# Reshaping a nanobody against the kinase BtrW

A phenylalanine on one helix of BtrW, a serine/threonine-protein kinase from Ruminococcus, was the landmark of this site. The starting nanobody met it with side chains from all three CDR loops and the framework.

Target sequence: MPIVCVDAVKENLPNVIEFATKTLGENADGKLIFELELICEEVFVNICNYAYGENVGKAEIEVSKLSDSIVIKFIDSGKKFNPLEIAEPNIHAPLEERSIGGLGIFMTKKLSDALSYERSNGKNIFTITKNF

Starting nanobody: ELQLVESGGGLVQAGGSLTVSCAASGFSIDTLFMGWSRQAPGKERELVAGIFGSGWPFYADTVKGRFTISRDNAKNTLYLQMNSLKPEDTAMYYCARLARYYGGDVGYDFYWGQGTQVTVSG

Co-folded model of the target and the binder:
């Protein structure tokens, strides 16, 4: 399984994105690439902001390409945090409501065909599956 | 109040270059994804270039290597430099801001400006 390990700092987002999108190959649809990049930004930046408090820790990104899908695992050794436990927004909220930074996990849920969270051996493992 | 104001469109010969700009107000452009979409007559709107809050650029395959996105955070302005223009690049170009989708499901959509016309004659 291809895997990369980086310091969980926002400056490494380009490396994470390049690693994940490289696996899609030359014929990947531009919308798929954009949506994958958006997912990577949200998930990786959350690790950077929340997993290690004031300290710098590591993030591991594991990417698998299947015939019809890509599977990405985001792995950190920070404090336990399941982003799927965040309450979904009220669907009747005003249309003018702004979601700066708040497009996060809810957008990731909409853009992914499957996602899951596991806490195992002191690690958070967040897995997304994107069909193509 | 949130505003996106595009400018810099015009008529240009094939092979030429043009820069369009988007002045934003009501929010800081470096806190979220900003981009450019285009729509040609009879075609669906297409996101062609963008820049994430982190600074990471996005380009559609149809414009890679020819278009360059950039931003000036002090002026709160987004730029799209378009080189080696082709007649197929003729479209209304819209500045886009990533926004929360409303419609019963959580998702994404864009707030759009009024657009600036780019016409490439061959």
């Amino acid at each position: 399984m291809p895997i990369v390990c980086v310091d969980a700092v926002k400056e490494n987002l380009p490396n994470v994105i390049e690693f994940a999108t490289k696996t899609l190959g030359e014929n990947a649809d531009g919308k798929l690439i954009f949506e994958l990049e958006l997912i990577c930004e949200e998930v990786f930046v959350n690790i950077c902001n929340y997993a290690y408090g004031e300290n710098v820790g590591k993030a591991e990104i594991e990417v698998s390409k299947l015939s019809d899908s890509i599977v990405i695992k985001f792995i950190d050794s920070g404090k336990k945090f399941n982003p799927l436990e965040i309450a979904e927004p009220n669907i009747h909220a005003p249309l003018e409501e702004r979601s700066i930074g708040g497009l996060g996990i809810f957008m990731t849920k909409k853009l992914s065909d499957a996602l899951s969270y596991e806490r195992s051996n002191g690690k958070n493992i967040f897995t997304i599956t994107k069909n193509f | 109040e949130l505003q996106l104001v595009e400018s810099g469109g015009g008529l240009v010969q094939a092979g030429g270059s043009l820069t369009v700009s988007c002045a934003a107000s009501g929010f800081s452009i470096d806190t979220l994804f900003m981009g450019w979409s285009r729509q040609a007559p009879g075609k669906e709107r297409e996101l062609v270039a963008g820049i994430f809050g982190s600074g990471w650029p996005f380009y559609a395959d149809t414009v890679k290597g020819r278009f360059t996105i950039s931003r000036d955070n002090a002026k709160n302005t987004l730029y799209l430099q378009m080189n080696s223009l082709k007649p197929e690049d003729t479209a209304m170009y819209y500045c886009a801001r990533l926004a929360r989708y409303y419609g019963g499901d959580v998702g994404y959509d864009f707030y759009w400006g009024q657009g600036t016309q780019v016409t490439v004659s061959g």

The structures and binding effects here were computed, not measured, and may be mistaken.

That phenylalanine, target F34, sat among nonpolar L38 and acidic E35, E37 and E41. The binder's CDR2 also reached target P14 and I17, while CDR3 extended to target L95, L103, M107 and L111. Each trial was built on the current lead and compared with it, beginning with the starting nanobody.

## Trial 1: R to F at position 97, G to Y at position 107

In CDR3, R97 had no lasting contact with the target, and G107 only grazed target M107 and K110. With aromatic rings at both positions, the design is expected to be a weaker binder, and it was dropped. It could not be placed reliably on the target, so no contacts explained the loss.

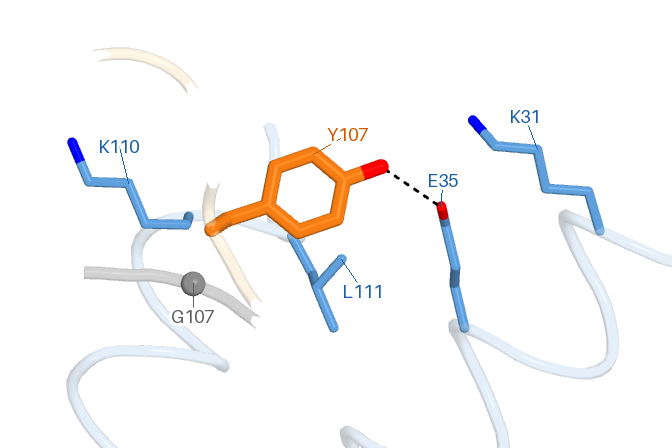
G to Y at binder position 107 near target K31, E35, K110 and L111, with the old side chain gray, the new one orange and target residues blue. Only one of the repeated predictions is pictured each time, with dashes for its possible hydrogen bonds; some don't hold up in repeat predictions, and the text doesn't count them.

## Trial 2: F to R at position 58, F to W at position 110

Both phenylalanines, F58 in CDR2 and F110 in CDR3, rested against target F34. The double mutant is expected to be a stronger binder, and it became the current lead.

Both new side chains stayed on F34, and R58 added a salt bridge to target E37. The pose shifted, parting binder L47 from F34 and binder Y108 from target M107. Arginine can lay its long stem against a ring while its tip pairs with an acid, a plausible source of the gain, although W110 may have contributed.

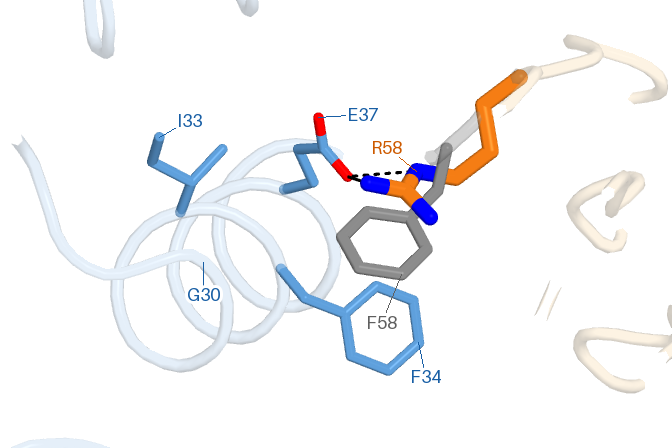
F to R at binder position 58, with target G30, I33, F34 and E37.

## Trial 3: W to Y at position 56, R to P at position 100

W56 in CDR2 covered target L13, P14 and I17, while R100 in CDR3 lay against target I100 and L103. A much stronger binder is expected from this pair of mutations, and both were carried forward.

Y56 covered the same patch as the tryptophan, and P100 touched target L103, F106 and M107. A backbone hydrogen bond from binder G53 to target E41 was lost. Proline probably suited its nonpolar surroundings better than a charged arginine and may have stiffened the loop, but its share could not be separated from the tyrosine's.

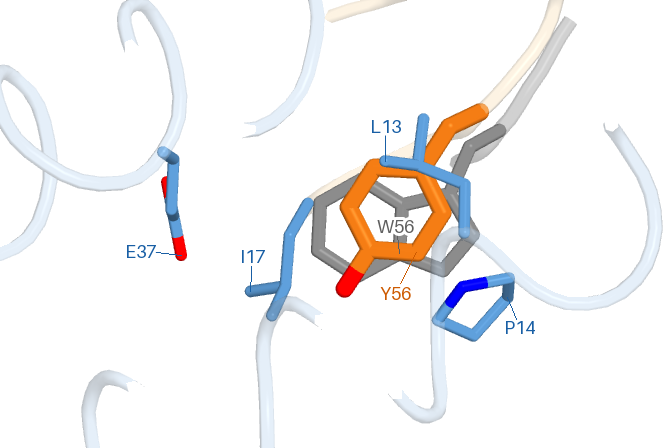
W to Y at binder position 56, beside target L13, P14, I17 and E37.

## Trial 4: R to Y at position 58, Y to L at position 108

Binder R58 touched target F34 and formed the salt bridge to E37. In CDR3, Y108 contacted target F34, E35 and L111, with a hydrogen bond to E35. This variant is expected to be a far weaker binder, so the current lead stood.

Y58 kept only F34, and L108 settled against target L38 and L111. New contacts elsewhere, including a backbone hydrogen bond from binder P100 to target R98, evidently did not compensate. The likely cost was leaving two glutamates without their polar partners.

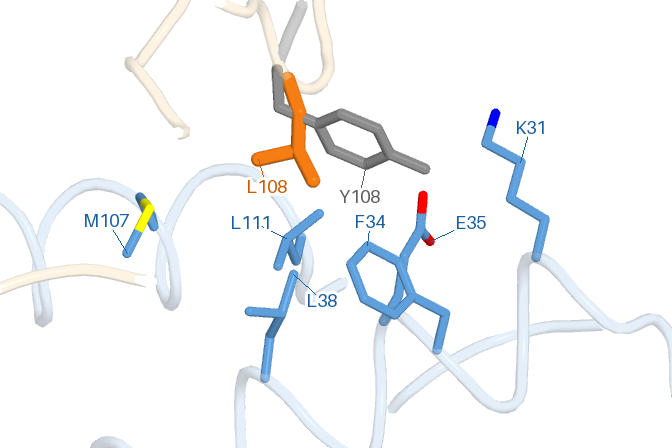
Y to L at binder position 108, among target K31, F34, E35, L38, M107 and L111.

## Trial 5: P to Y at position 100

Binder P100 sat against target L103, F106 and M107. With tyrosine in its place, the nanobody is expected to be a weaker binder, and proline stayed.

Y100 retained L103 and M107 but missed F106. The pose moved, and binder L98 came away from M107. This single mutation suggested that the spot preferred proline's compact shape or restricted backbone to a large aromatic ring.

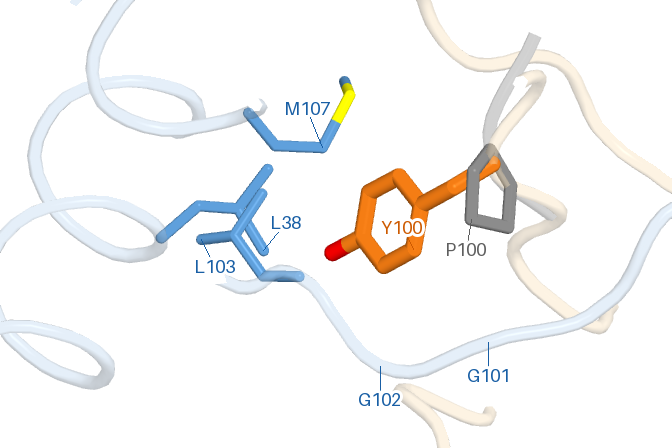
P to Y at binder position 100, with the old binder overlaid on the new pose near target L38, L103 and M107.

## Trial 6: F to W at position 52, G to D at position 107

F52 in CDR2 lay across target E37, L38 and E41, and binder G107 brushed target M107 and K110. The result is expected to be a weaker binder and was set aside.

W52 kept those neighbors and added target F34, which binder R58 no longer touched. D107 reached target K110 and L111 but brought its negative charge close to target E35. Either that repulsion or crowding around F34 could have outweighed the added contact.

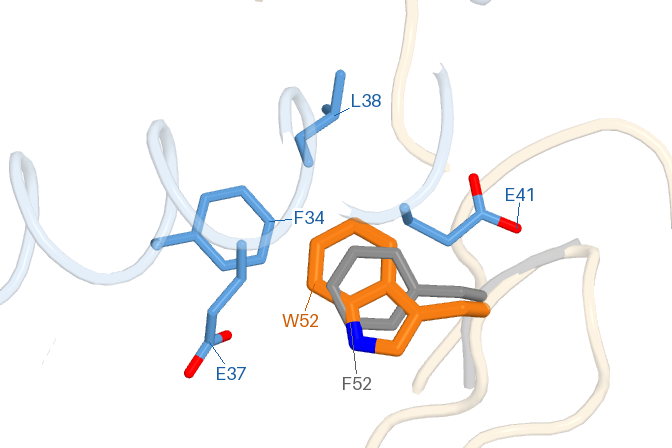
F to W at binder position 52, against target F34, E37, L38 and E41.

## Trial 7: G to E at position 53, R to L at position 58

In CDR2, G53 made glancing contact with target E41, while R58 engaged target F34 and E37. The mutant is expected to be a much weaker binder, and neither mutation was kept.

L58 still touched both residues but could not form a salt bridge. E53 found no stable partner, and binder S54 lost its packing and backbone hydrogen bond with E41. Removing a positive charge and adding a negative one probably made the loop a poor match for this acidic helix.

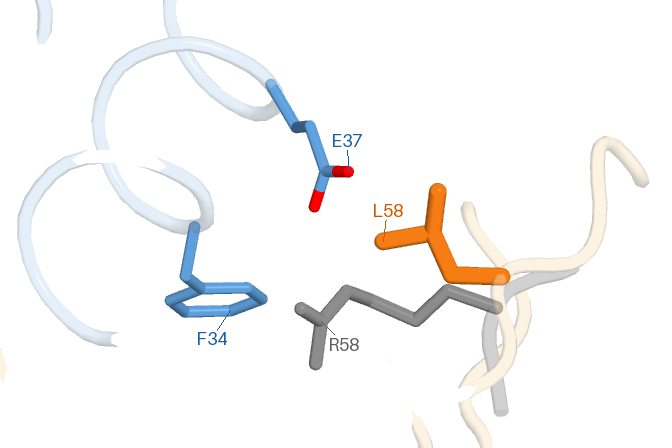
R to L at binder position 58, with target F34 and E37.

## Trial 8: T to S at position 31, G to P at position 107

T31 in CDR1 touched target I100, and binder G107 was just within reach of target M107 and K110. Binding is expected to be about the same after these mutations, so the current lead was retained.

S31 let go of I100, whereas P107 leaned on target K110 and L111. Binder F52 also gained target F34, and the G53 backbone bonded to target E41. The gains and the loss may have cancelled, or none may have mattered much.

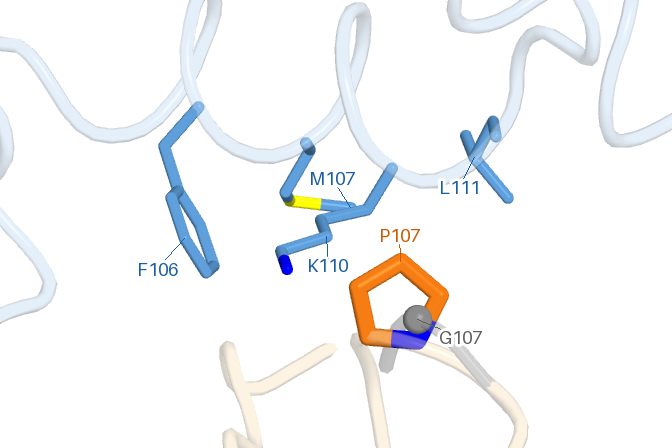
G to P at binder position 107, near target F106, M107, K110 and L111.

## Trial 9: R to Y at position 58, P to I at position 100

Binder R58 lay on target F34 and paired with E37, while binder P100 met target L103, F106 and M107. A far weaker binder is expected here, and the design was discarded.

No trustworthy pose emerged, so the new contacts were unknown. The result agreed with the earlier replacements of R58 and P100, without showing which loss mattered more.

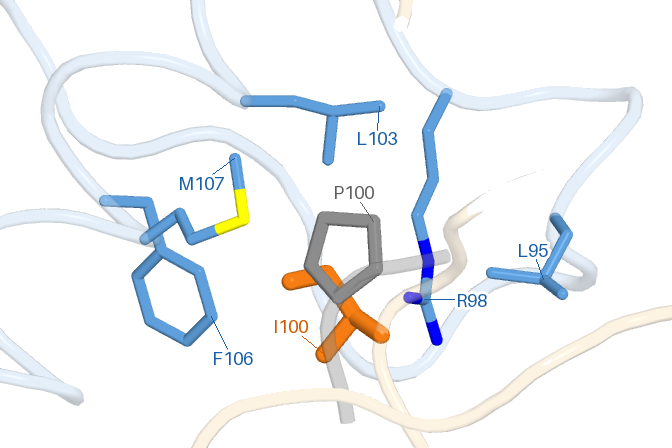
P to I at binder position 100, with target L95, R98, L103, F106 and M107.

## Trial 10: G to P at position 53, A to D at position 99

G53 in CDR2 skimmed target E41, as A99 in CDR3 did target L95. This design is expected to be a stronger binder, and it took over as the current lead.

P53 made fuller contact with E41, and D99 with L95, while the backbone of binder G104 gained a hydrogen bond to target K110. Proline may have steadied CDR2 in a useful shape. Aspartate is no obvious partner for leucine, so any benefit from it perhaps came through the conformation of CDR3. Neither mutation was tried alone.

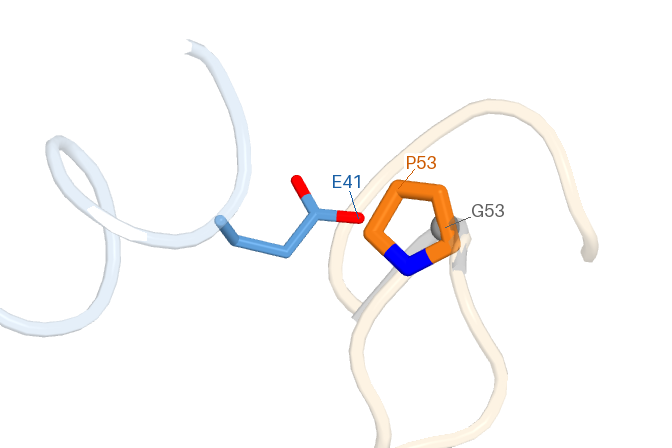
G to P at binder position 53, next to target E41.

## Trial 11: T to W at position 31, S to R at position 54

Binder T31 now only grazed target I100. S54 in CDR2 sat against target E41, hydrogen bonding to it through both backbone and side chain. With the two larger residues, the nanobody is expected to be a much weaker binder, and it went no further.

The new contacts looked attractive: W31 rested on I100, while R54 kept the backbone bond to E41, touched target V45, formed a salt bridge with E42 and hydrogen bonded to N46. However, the serine's side-chain bond was gone, and binder P53, R58 and L98 lost packing against target E41, E37 and L38, respectively. Bulk at the rim may have loosened the center of the interface.

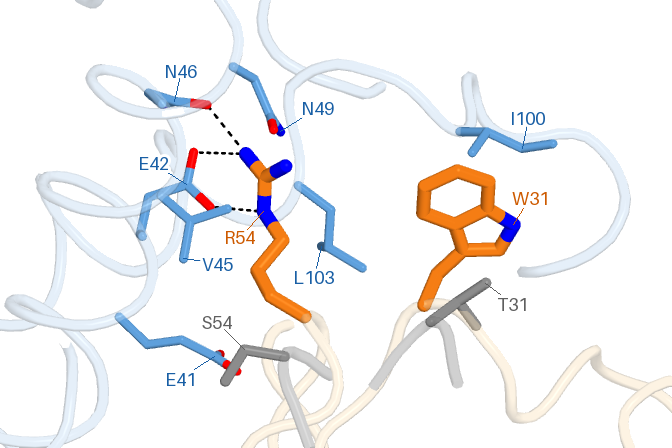
S to R at binder position 54 and T to W at position 31, with target E41, E42, V45, N46 and I100.

## Trial 12: F to V at position 33

F33 in CDR1 was one of the rings surrounding target F34. The valine variant is expected to be a stronger binder, making it the current lead.

V33 touched target L103 instead, binder F52 picked up F34, and binder L32 reached target I100. Some packing against target E41 and M107 was lost. The smaller side chain probably eased crowding around F34, letting its other neighbors fit better.

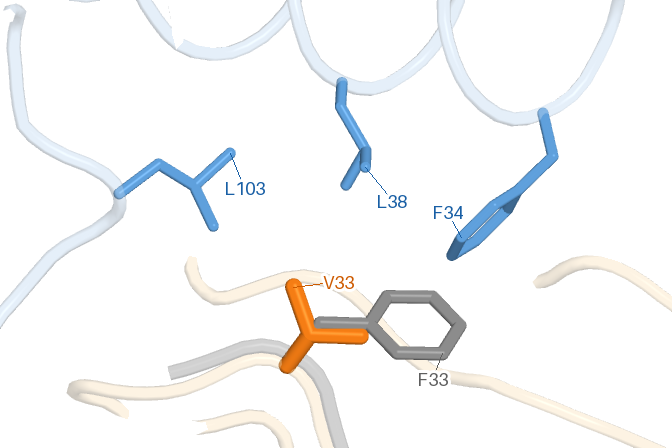
F to V at binder position 33, with target F34, L38 and L103.

## Trial 13: P to L at position 57, V to P at position 106

P57 in CDR2 had no persistent target contact, and V106 in CDR3 lightly brushed target L111. Together the mutations are expected to give a stronger binder, and both joined the current lead.

L57 also stayed off the target, while P106 met target K31. Binder L32 lost target I100, and binder G104 lost its bond to target K110. These contacts did not readily explain the gain, though altered loop shape or stiffness might.

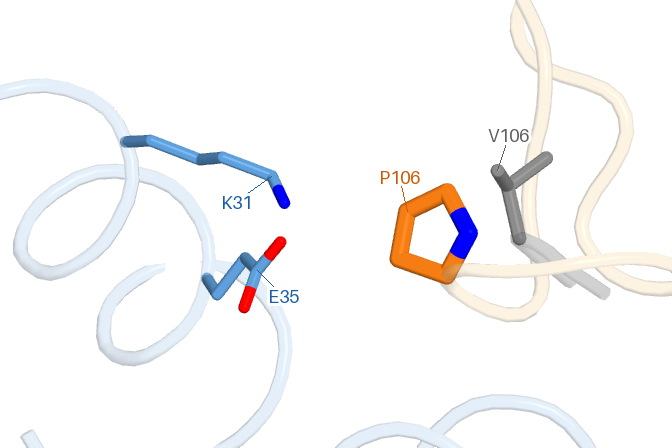
V to P at binder position 106, near target K31 and E35.

## Trial 14: Y to M at position 108, W to M at position 110

By now binder Y108 spanned target F34, E35, L38, M107 and L111 and still hydrogen bonded to E35, while binder W110 flanked F34. The double methionine design is expected to be a weaker binder, leaving the current lead in place.

M108 touched only F34, and M110 made no consistent contact, although binder P106 gained target L111. Flexible methionines apparently could not replace the broad rings or the tyrosine hydroxyl.

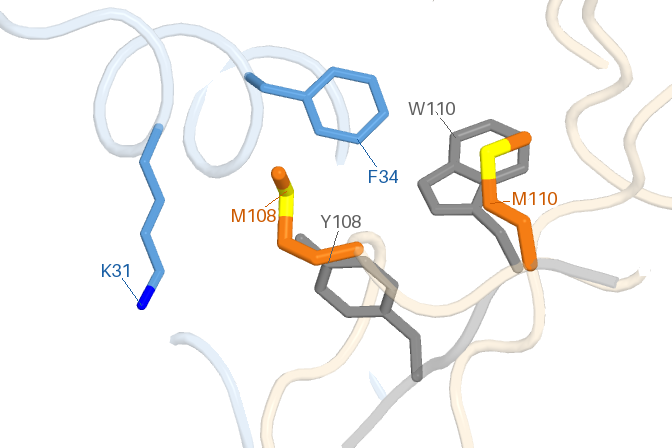
Y to M at binder position 108 and W to M at position 110, with the old binder overlaid on the new pose beside target K31 and F34.

## Trial 15: S to N at position 28

S28 in CDR1 had no regular partner on the target. The asparagine version is expected to be neither a stronger nor a weaker binder, and it was not adopted.

N28 likewise stayed clear, which probably explained the indifference. A hydrogen bond appeared between binder Y101 and the backbone of target S99, without evident benefit.

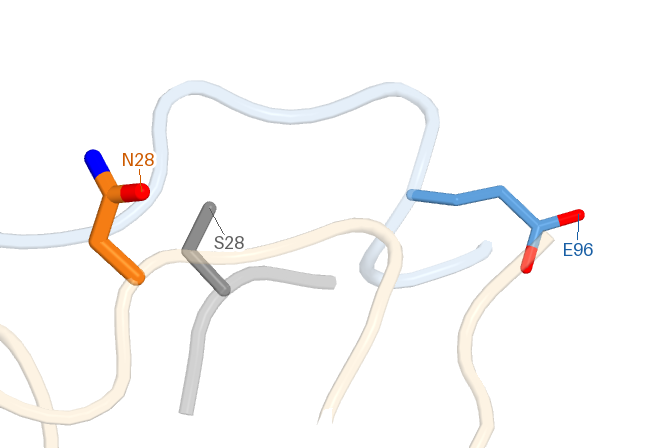
S to N at binder position 28, with target E96.

## The final design

The best design was the one from trial 13, which is expected to be a much stronger binder than the starting nanobody and had a confidently predicted interface. Its accumulated mutations gave it V33, P53, Y56, L57, R58, D99, P100, P106 and W110.

Final sequence: ELQLVESGGGLVQAGGSLTVSCAASGFSIDTLVMGWSRQAPGKERELVAGIFPSGYLRYADTVKGRFTISRDNAKNTLYLQMNSLKPEDTAMYYCARLDPYYGGDPGYDWYWGQGTQVTVSG

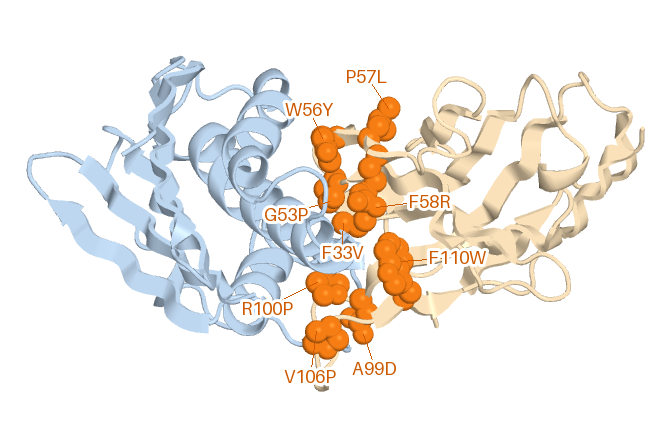
The whole final complex, with the target pale blue, the binder pale orange and side chains that differ from the start as orange spheres.

## What this target wants from a binder

The predictions favored enclosing target F34 while giving the nearby glutamates polar partners. Binder F52, L98, Y108 and W110 supplied the aromatic and nonpolar packing. Arginine at position 58 paired with target E37, and the hydroxyls of binder Y108, Y56 and S54 bonded to target E35, E37 and E41, respectively. Every design that gave up R58, Y108 or S54 was predicted to bind more weakly, though each carried a second mutation.

Elsewhere the predictions favored compact side chains. Single mutations supported proline over tyrosine at binder position 100, against target L103 and M107, and valine over phenylalanine at position 33. Prolines at binder positions 53 and 106 were favored only as members of pairs.

The choices to avoid, on these predictions, were new acidic residues near the target's glutamates, large rings at binder positions 33 and 100, and bulky rim residues that gained contacts at the expense of the central ones.